# Mutating a helical minibinder against a Microbulbifer YbgF domain protein

A helical surface that mixes leucine, valine and methionine with charged side chains poses a double problem: a binder must cover the nonpolar groups while leaving nearby charges with water or a suitable partner. Here that surface belonged to a YbgF trimerisation domain-containing protein from Microbulbifer.

Target sequence: MRSLPLLVSLILFSGPLMAHGNHQTSEDLREIKREIVKLRKEVHSLGDVRPATDEVRQLKKEVSRLRKDIRSMQDLILQLQTMVEEQSNQAQPEVVHHPVKERPKWACYMKDMRAGGMHSKGFTRVEAKGKLLETCSERGGVCFENKITCSNE

Starting binder, 89 residues: MSKKDKKAIIKEARKNIKILKGLLSASKKLLKIAQKQLKIAENLAKNLGVDNKDMIKQFKNKIKNFKGEIKSHKSRIKAFKKMIKELKQ

Computed backbone of the complex, before any changes:
């Protein structure tokens, strides 16, 4: 019964659909979840046969193995659904080069006599500093590197 | 072999065929599901850079296994049907 609460929780977090390529993917996953529940019930019925011979007993072992495969498939479906939902929650198709839960920890700040105050964020100090200098240059600043202050969280 | 013995063997062969037909149907459905899920997982890896190599490997292995199971169940059903036909002569 542990899979039932997980499925409900995932449905609540699904948020409909924003990712255009993932709209059909989300519907496909919901359909697959229904099909596998039906299949689990069908396979369970196969195991209700009372064993009378060694061959029927062996087939019941095969039914049991198939039930394990169904549970494994359900777990993989839930993992896949989580991956799809995390992409949809980003809702930003521009850049997906970083793990969904990671956020840039480095922040850099400077006040330039021409370009004014600016800040940037990056996954490394060098990345954040480089972005800051690029912004400064685009604004026509003087961009003294020794005026940059960086910190991490 | 007595008439009573042949009837018992045929009854057990039919029971095995019924279970095998159920297993065959289930393996075919699982194969289709696994193929759909593999496509989704591969698209996530290719188009969005999601690191799911382990998941892709698991789906590929499941697909291979389901294909083998389908072949096996078909062959075993055929063998039981042949046995029934021979016992009814």
């Amino acid at each position: 019964m542990r899979s039932l609460p997980l499925l409900v929780s995932l449905i609540l977090f699904s948020g409909p659909l924003m990712a255009h390529g993932n709209h059909q993917t989300s519907e496909d996953l919901r359909e697959i979840k229904r099909e596998i529940v039906k299949l689990r019930k069908e396979v369970h019925s196969l195991g209700d046969v009372r064993p009378a011979t060694d061959e029927v007993r062996q087939l019941k072992k095969e039914v049991s193995r198939l039930r394990k495969d169904i549970r494994s498939m359900q777990d993989l479906i839930l993992q896949l659904q989580t991956m799809v939902e995390e992409q949809s929650n980003q809702a930003q198709p521009e850049v997906v080069h970083h793990p969904v839960k990671e956020r840039p920890k480095w922040a850099c700040y400077m006040k330039d006599m021409r370009a004014g105050g600016m800040h940037s964020k990056g996954f490394t100090r060098v990345e954040a500093k480089g972005k800051l200098l690029e912004t400064c240059s685009e604004r026509g600043g003087v961009c003294f590197e020794n005026k940059i202050t960086c910190s991490n969280e | 072999m007595s008439k009573k013995d042949k009837k018992a063997i045929i009854k057990e062969a039919r029971k095995n065929i019924k279970i095998l037909k159920g297993l065959l149907s289930a393996s075919k459905k699982l194969l289709k599901i696994a193929q759909k899920q593999l496509k989704i997982a591969e698209n996530l890896a290719k188009n969005l850079g999601v690191d799911n190599k382990d998941m892709i490997k698991q789906f590929k292995n499941k697909i291979k296994n389901f294909k083998g199971e389908i072949k096996s169940h078909k062959s075993r059903i055929k063998a039981f049907k042949k046995m029934i036909k021979e016992l009814k002569q």

All structures and effects on binding came from a computational model's assessment of the interface, and none was measured. Each variant was made from, and compared with, the best design so far, called the reference. Target residues are labelled as such; all others belong to the binder.

## p.Lys15Ala, p.Leu48Gln and p.Met55Leu

Together, these mutations were predicted to be neutral, and the starting design remained the reference. Ala15 lost the lysine's contacts with target Val49 and Val56, while Gln48 stayed against target Gln87 and added a hydrogen bond to target Asn22. Leu55 still covered target Leu80 and Met83, exchanging target Gln79 for Leu76. Gains and losses may have cancelled.

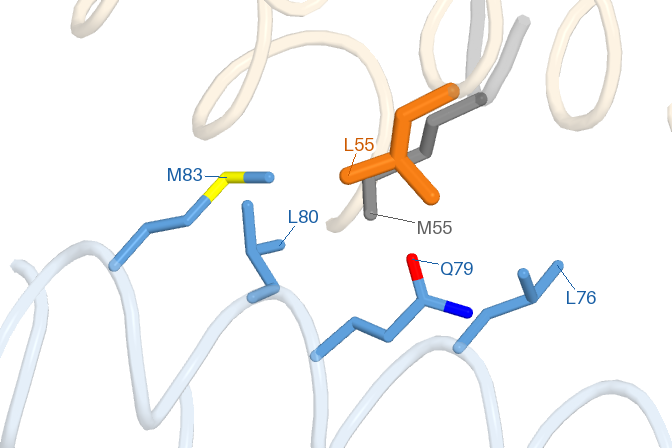
p.Met55Leu, with the old side chain in gray, the new one in orange, and target Leu76, Gln79, Leu80 and Met83 in blue. Each close-up shows one of several predicted models, with close polar atoms joined by dashes; only those that persist from model to model count as bonds in the text.

## p.Leu20Gln, p.Ala34Glu and p.Phe66Leu

Predicted affinity was much lower for this variant, which could not be placed reliably. In the reference, Leu20 had touched target Leu59, Ala34 target Met73, and Phe66 target Asp69. Putting polar groups against two nonpolar partners was a plausible cause, although no mutation was isolated.

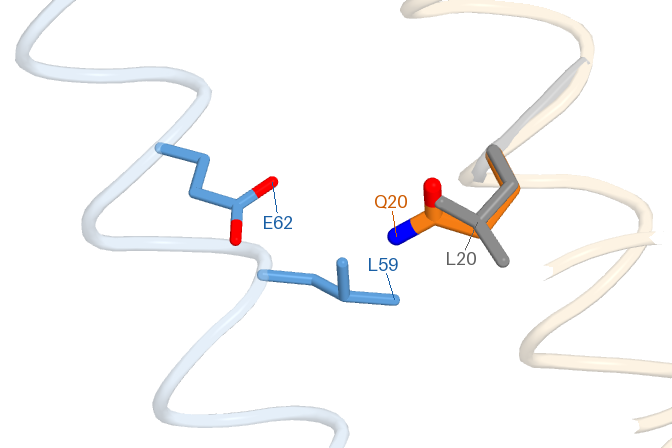
p.Leu20Gln laid onto the reference pose, near target Leu59 and Glu62.

## p.Glu12Ile, p.Leu23Trp and p.Lys29Leu

This combination was predicted to be strongly deleterious and gave no dependable binding geometry. Leu23 had sat among target Leu46, Glu62 and Val63, where tryptophan may have been too bulky. Leu29 could not reproduce the lysine's salt bridge to target Glu42, and the replacement of Glu12, formerly against target Thr53, may also have mattered.

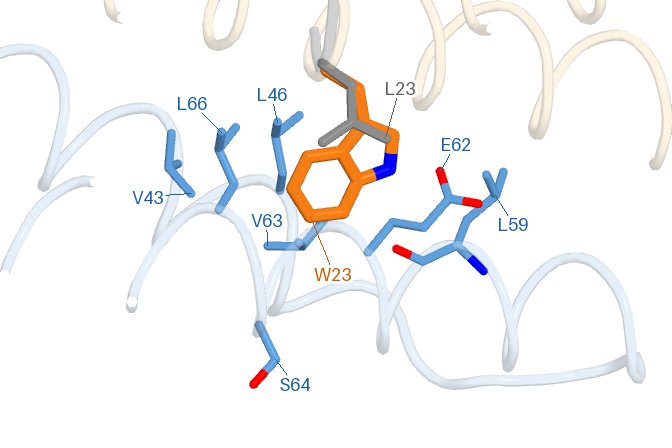
p.Leu23Trp superimposed on the reference pose, among target residues including Leu46, Glu62 and Val63.

## p.Lys29Met

With p.Lys29Met, predicted affinity was lower. Methionine kept contact with target Leu39 and reached target Lys38, but gave up the salt bridge to target Glu42, suggesting that the charge was useful. Elsewhere, Leu48 gained target Met18, Leu23 lost target Leu46, and the bridge from Lys62 to target Asp69 broke.

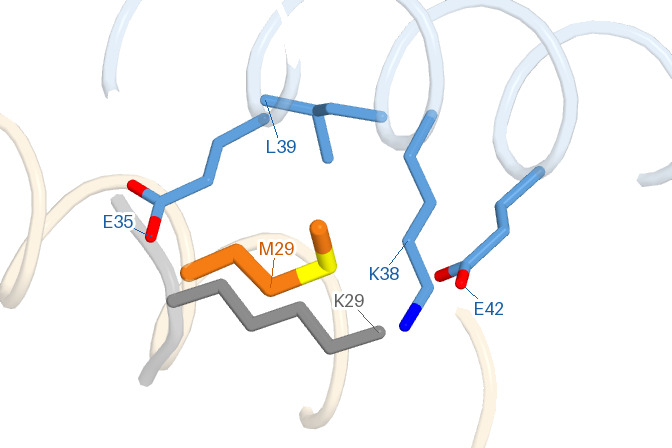
p.Lys29Met beside target Glu35, Lys38, Leu39 and Glu42.

## p.Ala26Gly

The mutation p.Ala26Gly left predicted affinity about the same and was not kept. Alanine had only grazed target Leu39, Val43 and Leu66, so its methyl group probably contributed little. The bridge from Lys62 to target Asp69 disappeared here too, which argued against blaming that loss alone for the previous result.

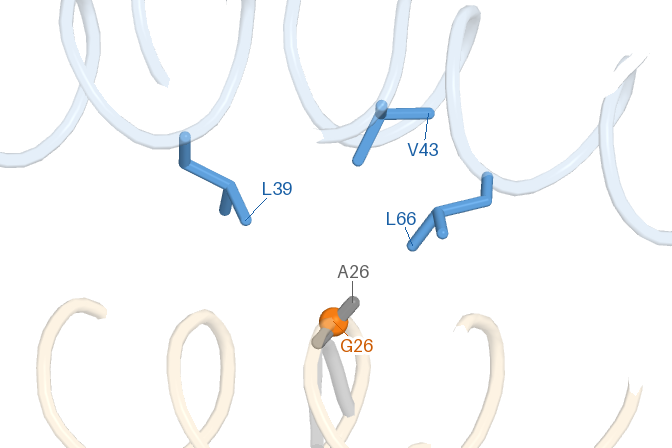
p.Ala26Gly facing target Leu39, Val43 and Leu66.

## p.Met55Lys

On its own, p.Met55Lys was predicted to be deleterious, and the binder's placement became uncertain. Methionine had rested on target Gln79, Leu80 and Met83. Since leucine had been tolerated, the likely cost was burying a charge on this largely nonpolar patch.

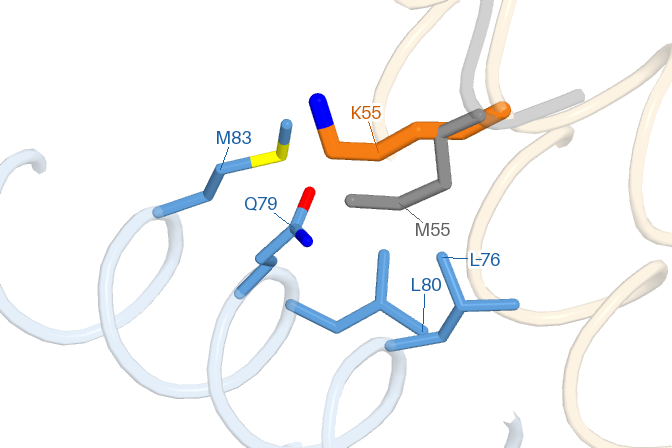
p.Met55Lys with target Leu76, Gln79, Leu80 and Met83.

## p.Phe66Glu

Predicted affinity was lower after p.Phe66Glu, with no trustworthy model of the complex. The phenyl ring had lain against target Asp69, so a carboxylate there would probably have faced repulsion as well as offering less packing surface.

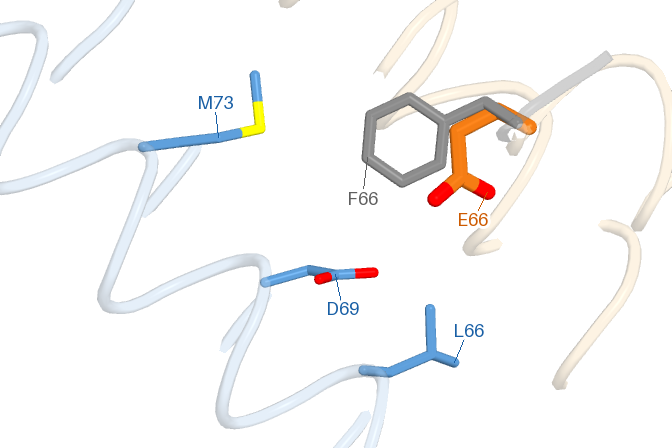
p.Phe66Glu near target Leu66, Asp69 and Met73.

## p.Ile33Asn, p.Gln37Asn and p.Met55Leu

Predicted affinity was much higher with these three mutations, and the variant became the reference. Ile33 had contacted target Glu35 and Met73, whereas Asn33 hydrogen-bonded to the backbone of target Thr25. Asn37 also bonded to that threonine, keeping the glutamine's contacts with target Ile77 and Leu80 but leaving target Ile32. Leu55 added target Leu76 to the methionine's partners.

The binder also shifted, bringing Glu12 from target Thr53 to Arg50, and Ile19 from target Val49 to Glu42 and Val43. The short amides may have anchored this new alignment, but the contributions of the three mutations were not separated.

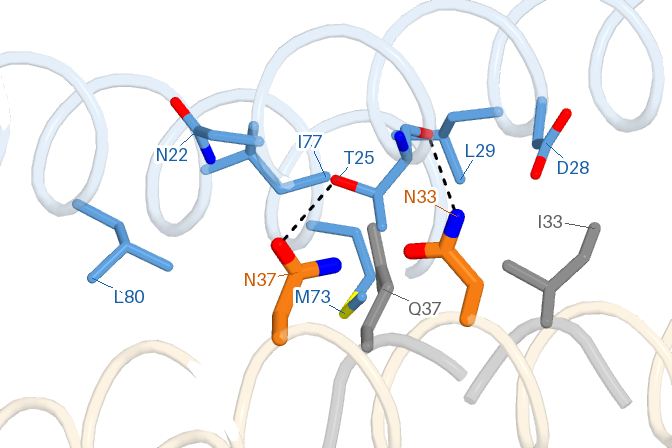
p.Gln37Asn and p.Ile33Asn among target residues including Thr25, Met73, Ile77 and Leu80.

## p.Leu30Val, p.Gln58Leu and p.Arg76Tyr

These mutations were predicted to be highly deleterious, leaving the binding mode unresolved. Leu30 had touched target Ile32, Gln58 target Leu76, and Arg76 had formed a salt bridge with target Glu62. Tyrosine could not supply that charge, and valine is shorter than leucine and less suited to a helix; either might have contributed.

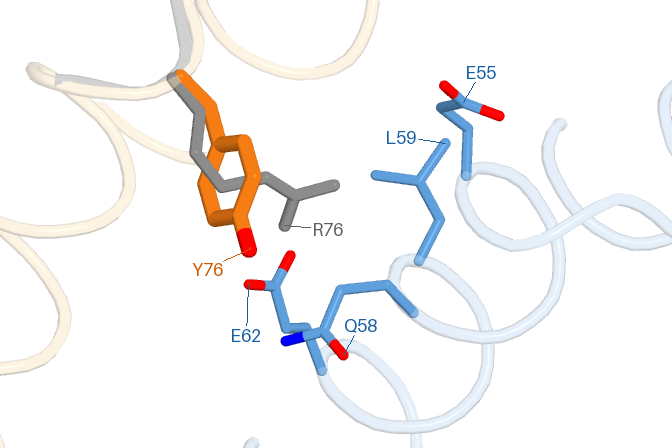
p.Arg76Tyr laid onto the reference pose, beside target Glu55, Gln58, Leu59 and Glu62.

## p.Lys15Ala

Tested alone, p.Lys15Ala was predicted to be beneficial and was carried forward. Lysine had leaned on target Leu46, which alanine only brushed. Nearby Glu12 gained a salt bridge to target Arg50, while Phe80 drew back from target Glu55. Removing a positive charge near the arginine may have helped. The earlier neutral variant containing Ala15 had carried other mutations and preceded the shift.

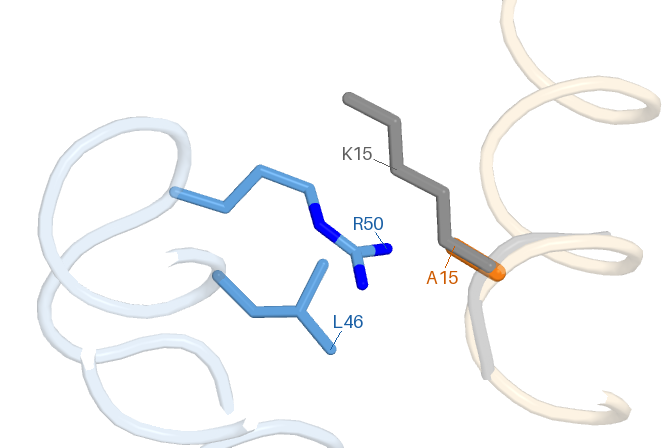
p.Lys15Ala next to target Leu46 and Arg50.

## p.Phe80Tyr

Predicted affinity was essentially unchanged by p.Phe80Tyr, so the reference stood. The new hydroxyl hydrogen-bonded to target Glu55, which phenylalanine had scarcely reached. That bond may merely have replaced bonds to water.

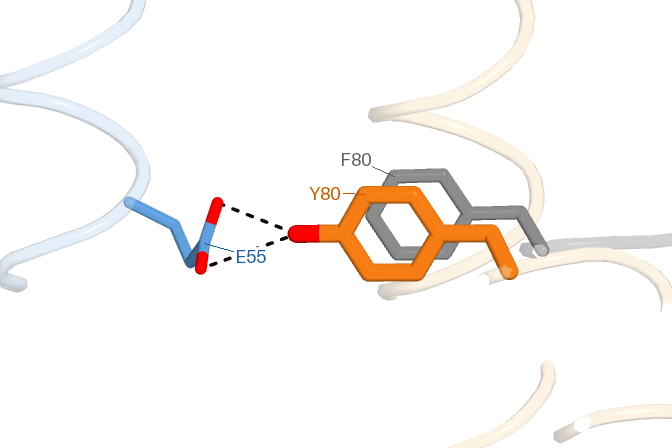
p.Phe80Tyr opposite target Glu55.

## p.Leu44Glu, p.Leu55Ala and p.Lys62Ala

This variant had far lower predicted affinity and adopted a different pose. Leu44 had covered target Met18 and Met83, whereas Glu44 lay against target Leu17, Met18 and Ala19. Ala55 left the patch around target Leu80, and Ala62 lost all of the lysine's steady contacts, including a salt bridge to target Asp69 and a hydrogen bond to target Ser72. Removing several anchors at once probably unseated the binder.

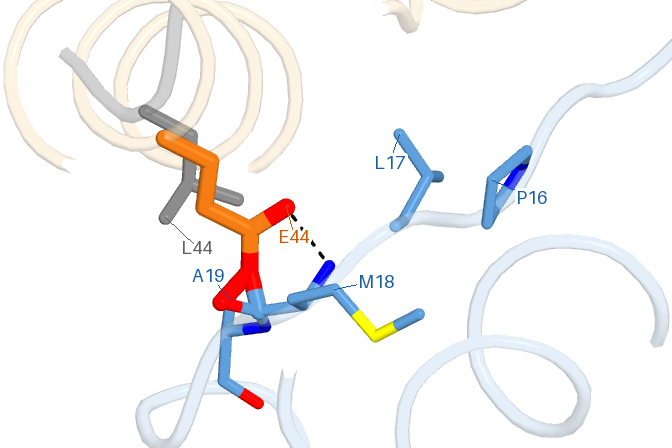
p.Leu44Glu near target Pro16, Leu17, Met18 and Ala19, with the old binder laid onto the new pose.

## p.Leu20Ser, p.Leu23Ser and p.Phe80Asp

A large drop in predicted affinity followed these mutations, and no convincing complex emerged. Leu20 had covered target Leu59, and Leu23 had nestled among target Leu39, Glu62, Val63 and Leu66. Small polar serines presumably could not replace that packing, while Asp80 may have repelled target Glu55.

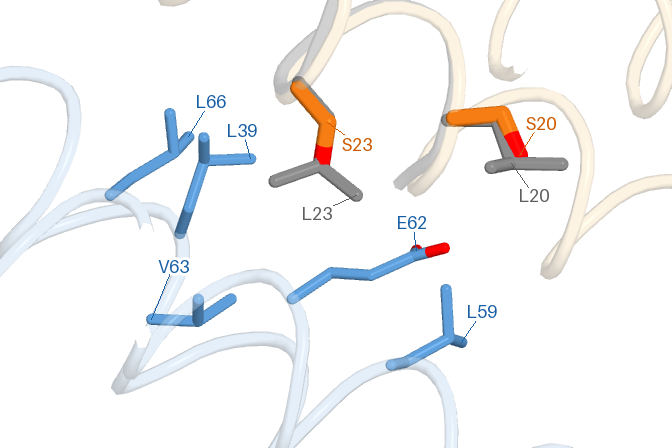
p.Leu23Ser and p.Leu20Ser overlaid on the reference pose, with target Leu39, Leu59, Glu62, Val63 and Leu66.

## p.Glu12Lys, p.Ala15Arg and p.Gln58Leu

This set was predicted to be deleterious. Lys12 lost the salt bridge to target Arg50 and found no stable partner. Arg15 touched target Leu46 and hydrogen-bonded to target Ser45, and Leu58 kept the contact with target Leu76. The result was consistent with positive charge being unfavorable near target Arg50, without isolating that effect.

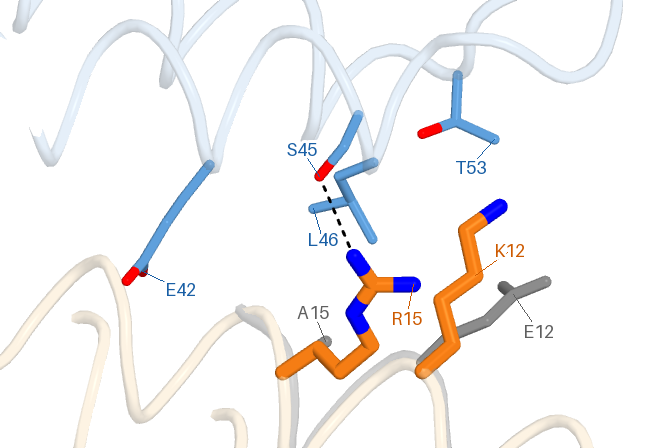
p.Ala15Arg and p.Glu12Lys with target Glu42, Ser45, Leu46 and Thr53, the old binder laid onto the new pose.

## p.Asn16Asp

Predicted affinity was higher with p.Asn16Asp, which entered the reference. Asparagine had made only glancing contacts, whereas the similarly sized aspartate formed a salt bridge with target Arg50. It also lay against the like-charged target Glu55, which gained a bridge to binder Arg76. The attractions apparently outweighed the repulsion.

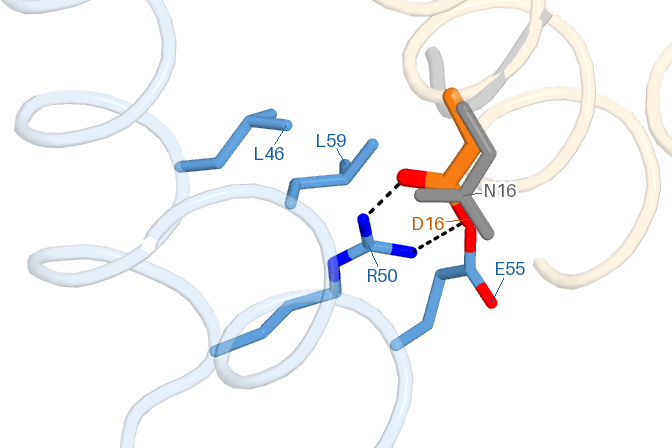
p.Asn16Asp among target Leu46, Arg50, Glu55 and Leu59.

## p.Asp16Pro, p.His73Tyr and p.Phe80Tyr

Collectively, these mutations were predicted to be neutral and were not retained. Pro16 touched target Leu46 and Glu55 but lost the bridge to target Arg50, and Arg76 lost its bridge to target Glu55. Tyr73 hydrogen-bonded to target Glu62, which histidine had hardly reached, and Tyr80 to target Glu55, possibly compensating.

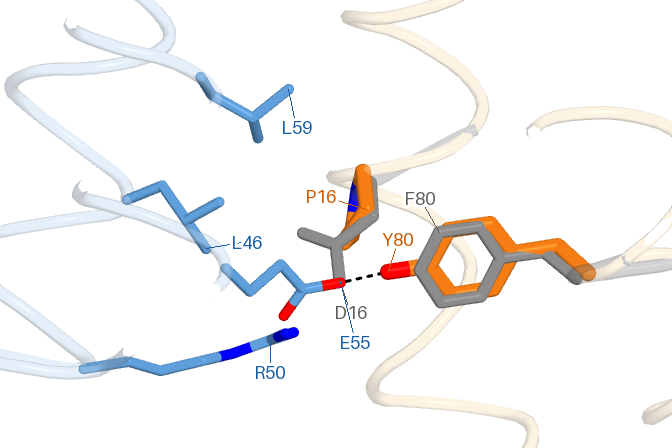
p.Asp16Pro and p.Phe80Tyr with target Leu46, Arg50, Glu55 and Leu59.

## The resulting design

The best design carried p.Lys15Ala, p.Asn16Asp, p.Ile33Asn, p.Gln37Asn and p.Met55Leu. Its predicted affinity was much higher than that of the starting binder, and its interface was modelled with confidence.

Final sequence: MSKKDKKAIIKEARADIKILKGLLSASKKLLKNAQKNLKIAENLAKNLGVDNKDLIKQFKNKIKNFKGEIKSHKSRIKAFKKMIKELKQ

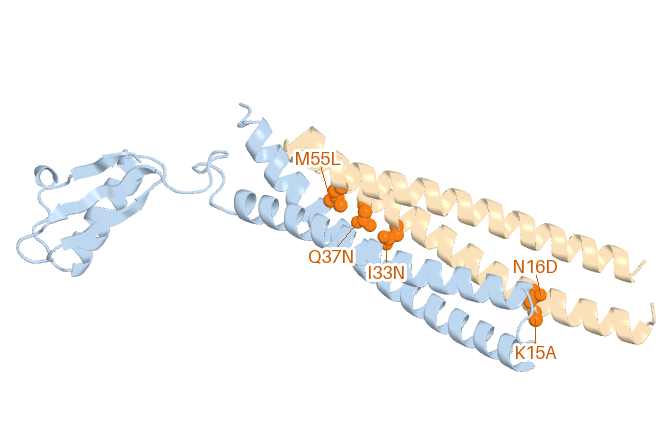
The final complex, with the target in pale blue, the binder in pale orange and the mutated side chains as orange spheres.

## What this target wants from a binder

The predictions favored a nonpolar stripe along both binder helices. At one end, Ile19, Leu20 and Leu23 covered the surface around target Leu59 and Val63. Further along, Ile40, Leu44, Leu55, Phe59 and Phe66 together covered target Met18, Met73, Leu76, Leu80 and Met83.

They also favored matched polar groups: short amides at binder positions 33 and 37 for target Thr25, and acids at 12 and 16, with a small residue at 15, for target Arg50. Basic side chains met the target's acids, with Lys29 finally paired to target Glu35, Lys62 to target Asp69, and Arg76 to target Glu55 and Glu62.

The clearest changes to avoid were lysine at binder position 55, glutamate at 66 and loss of the charge at 29. Combined mutations also argued, less directly, against polar residues at 20, 23, 34 and 44, tryptophan at 23, and positive charge at 12 and 15. An added hydrogen bond did not by itself ensure higher predicted affinity.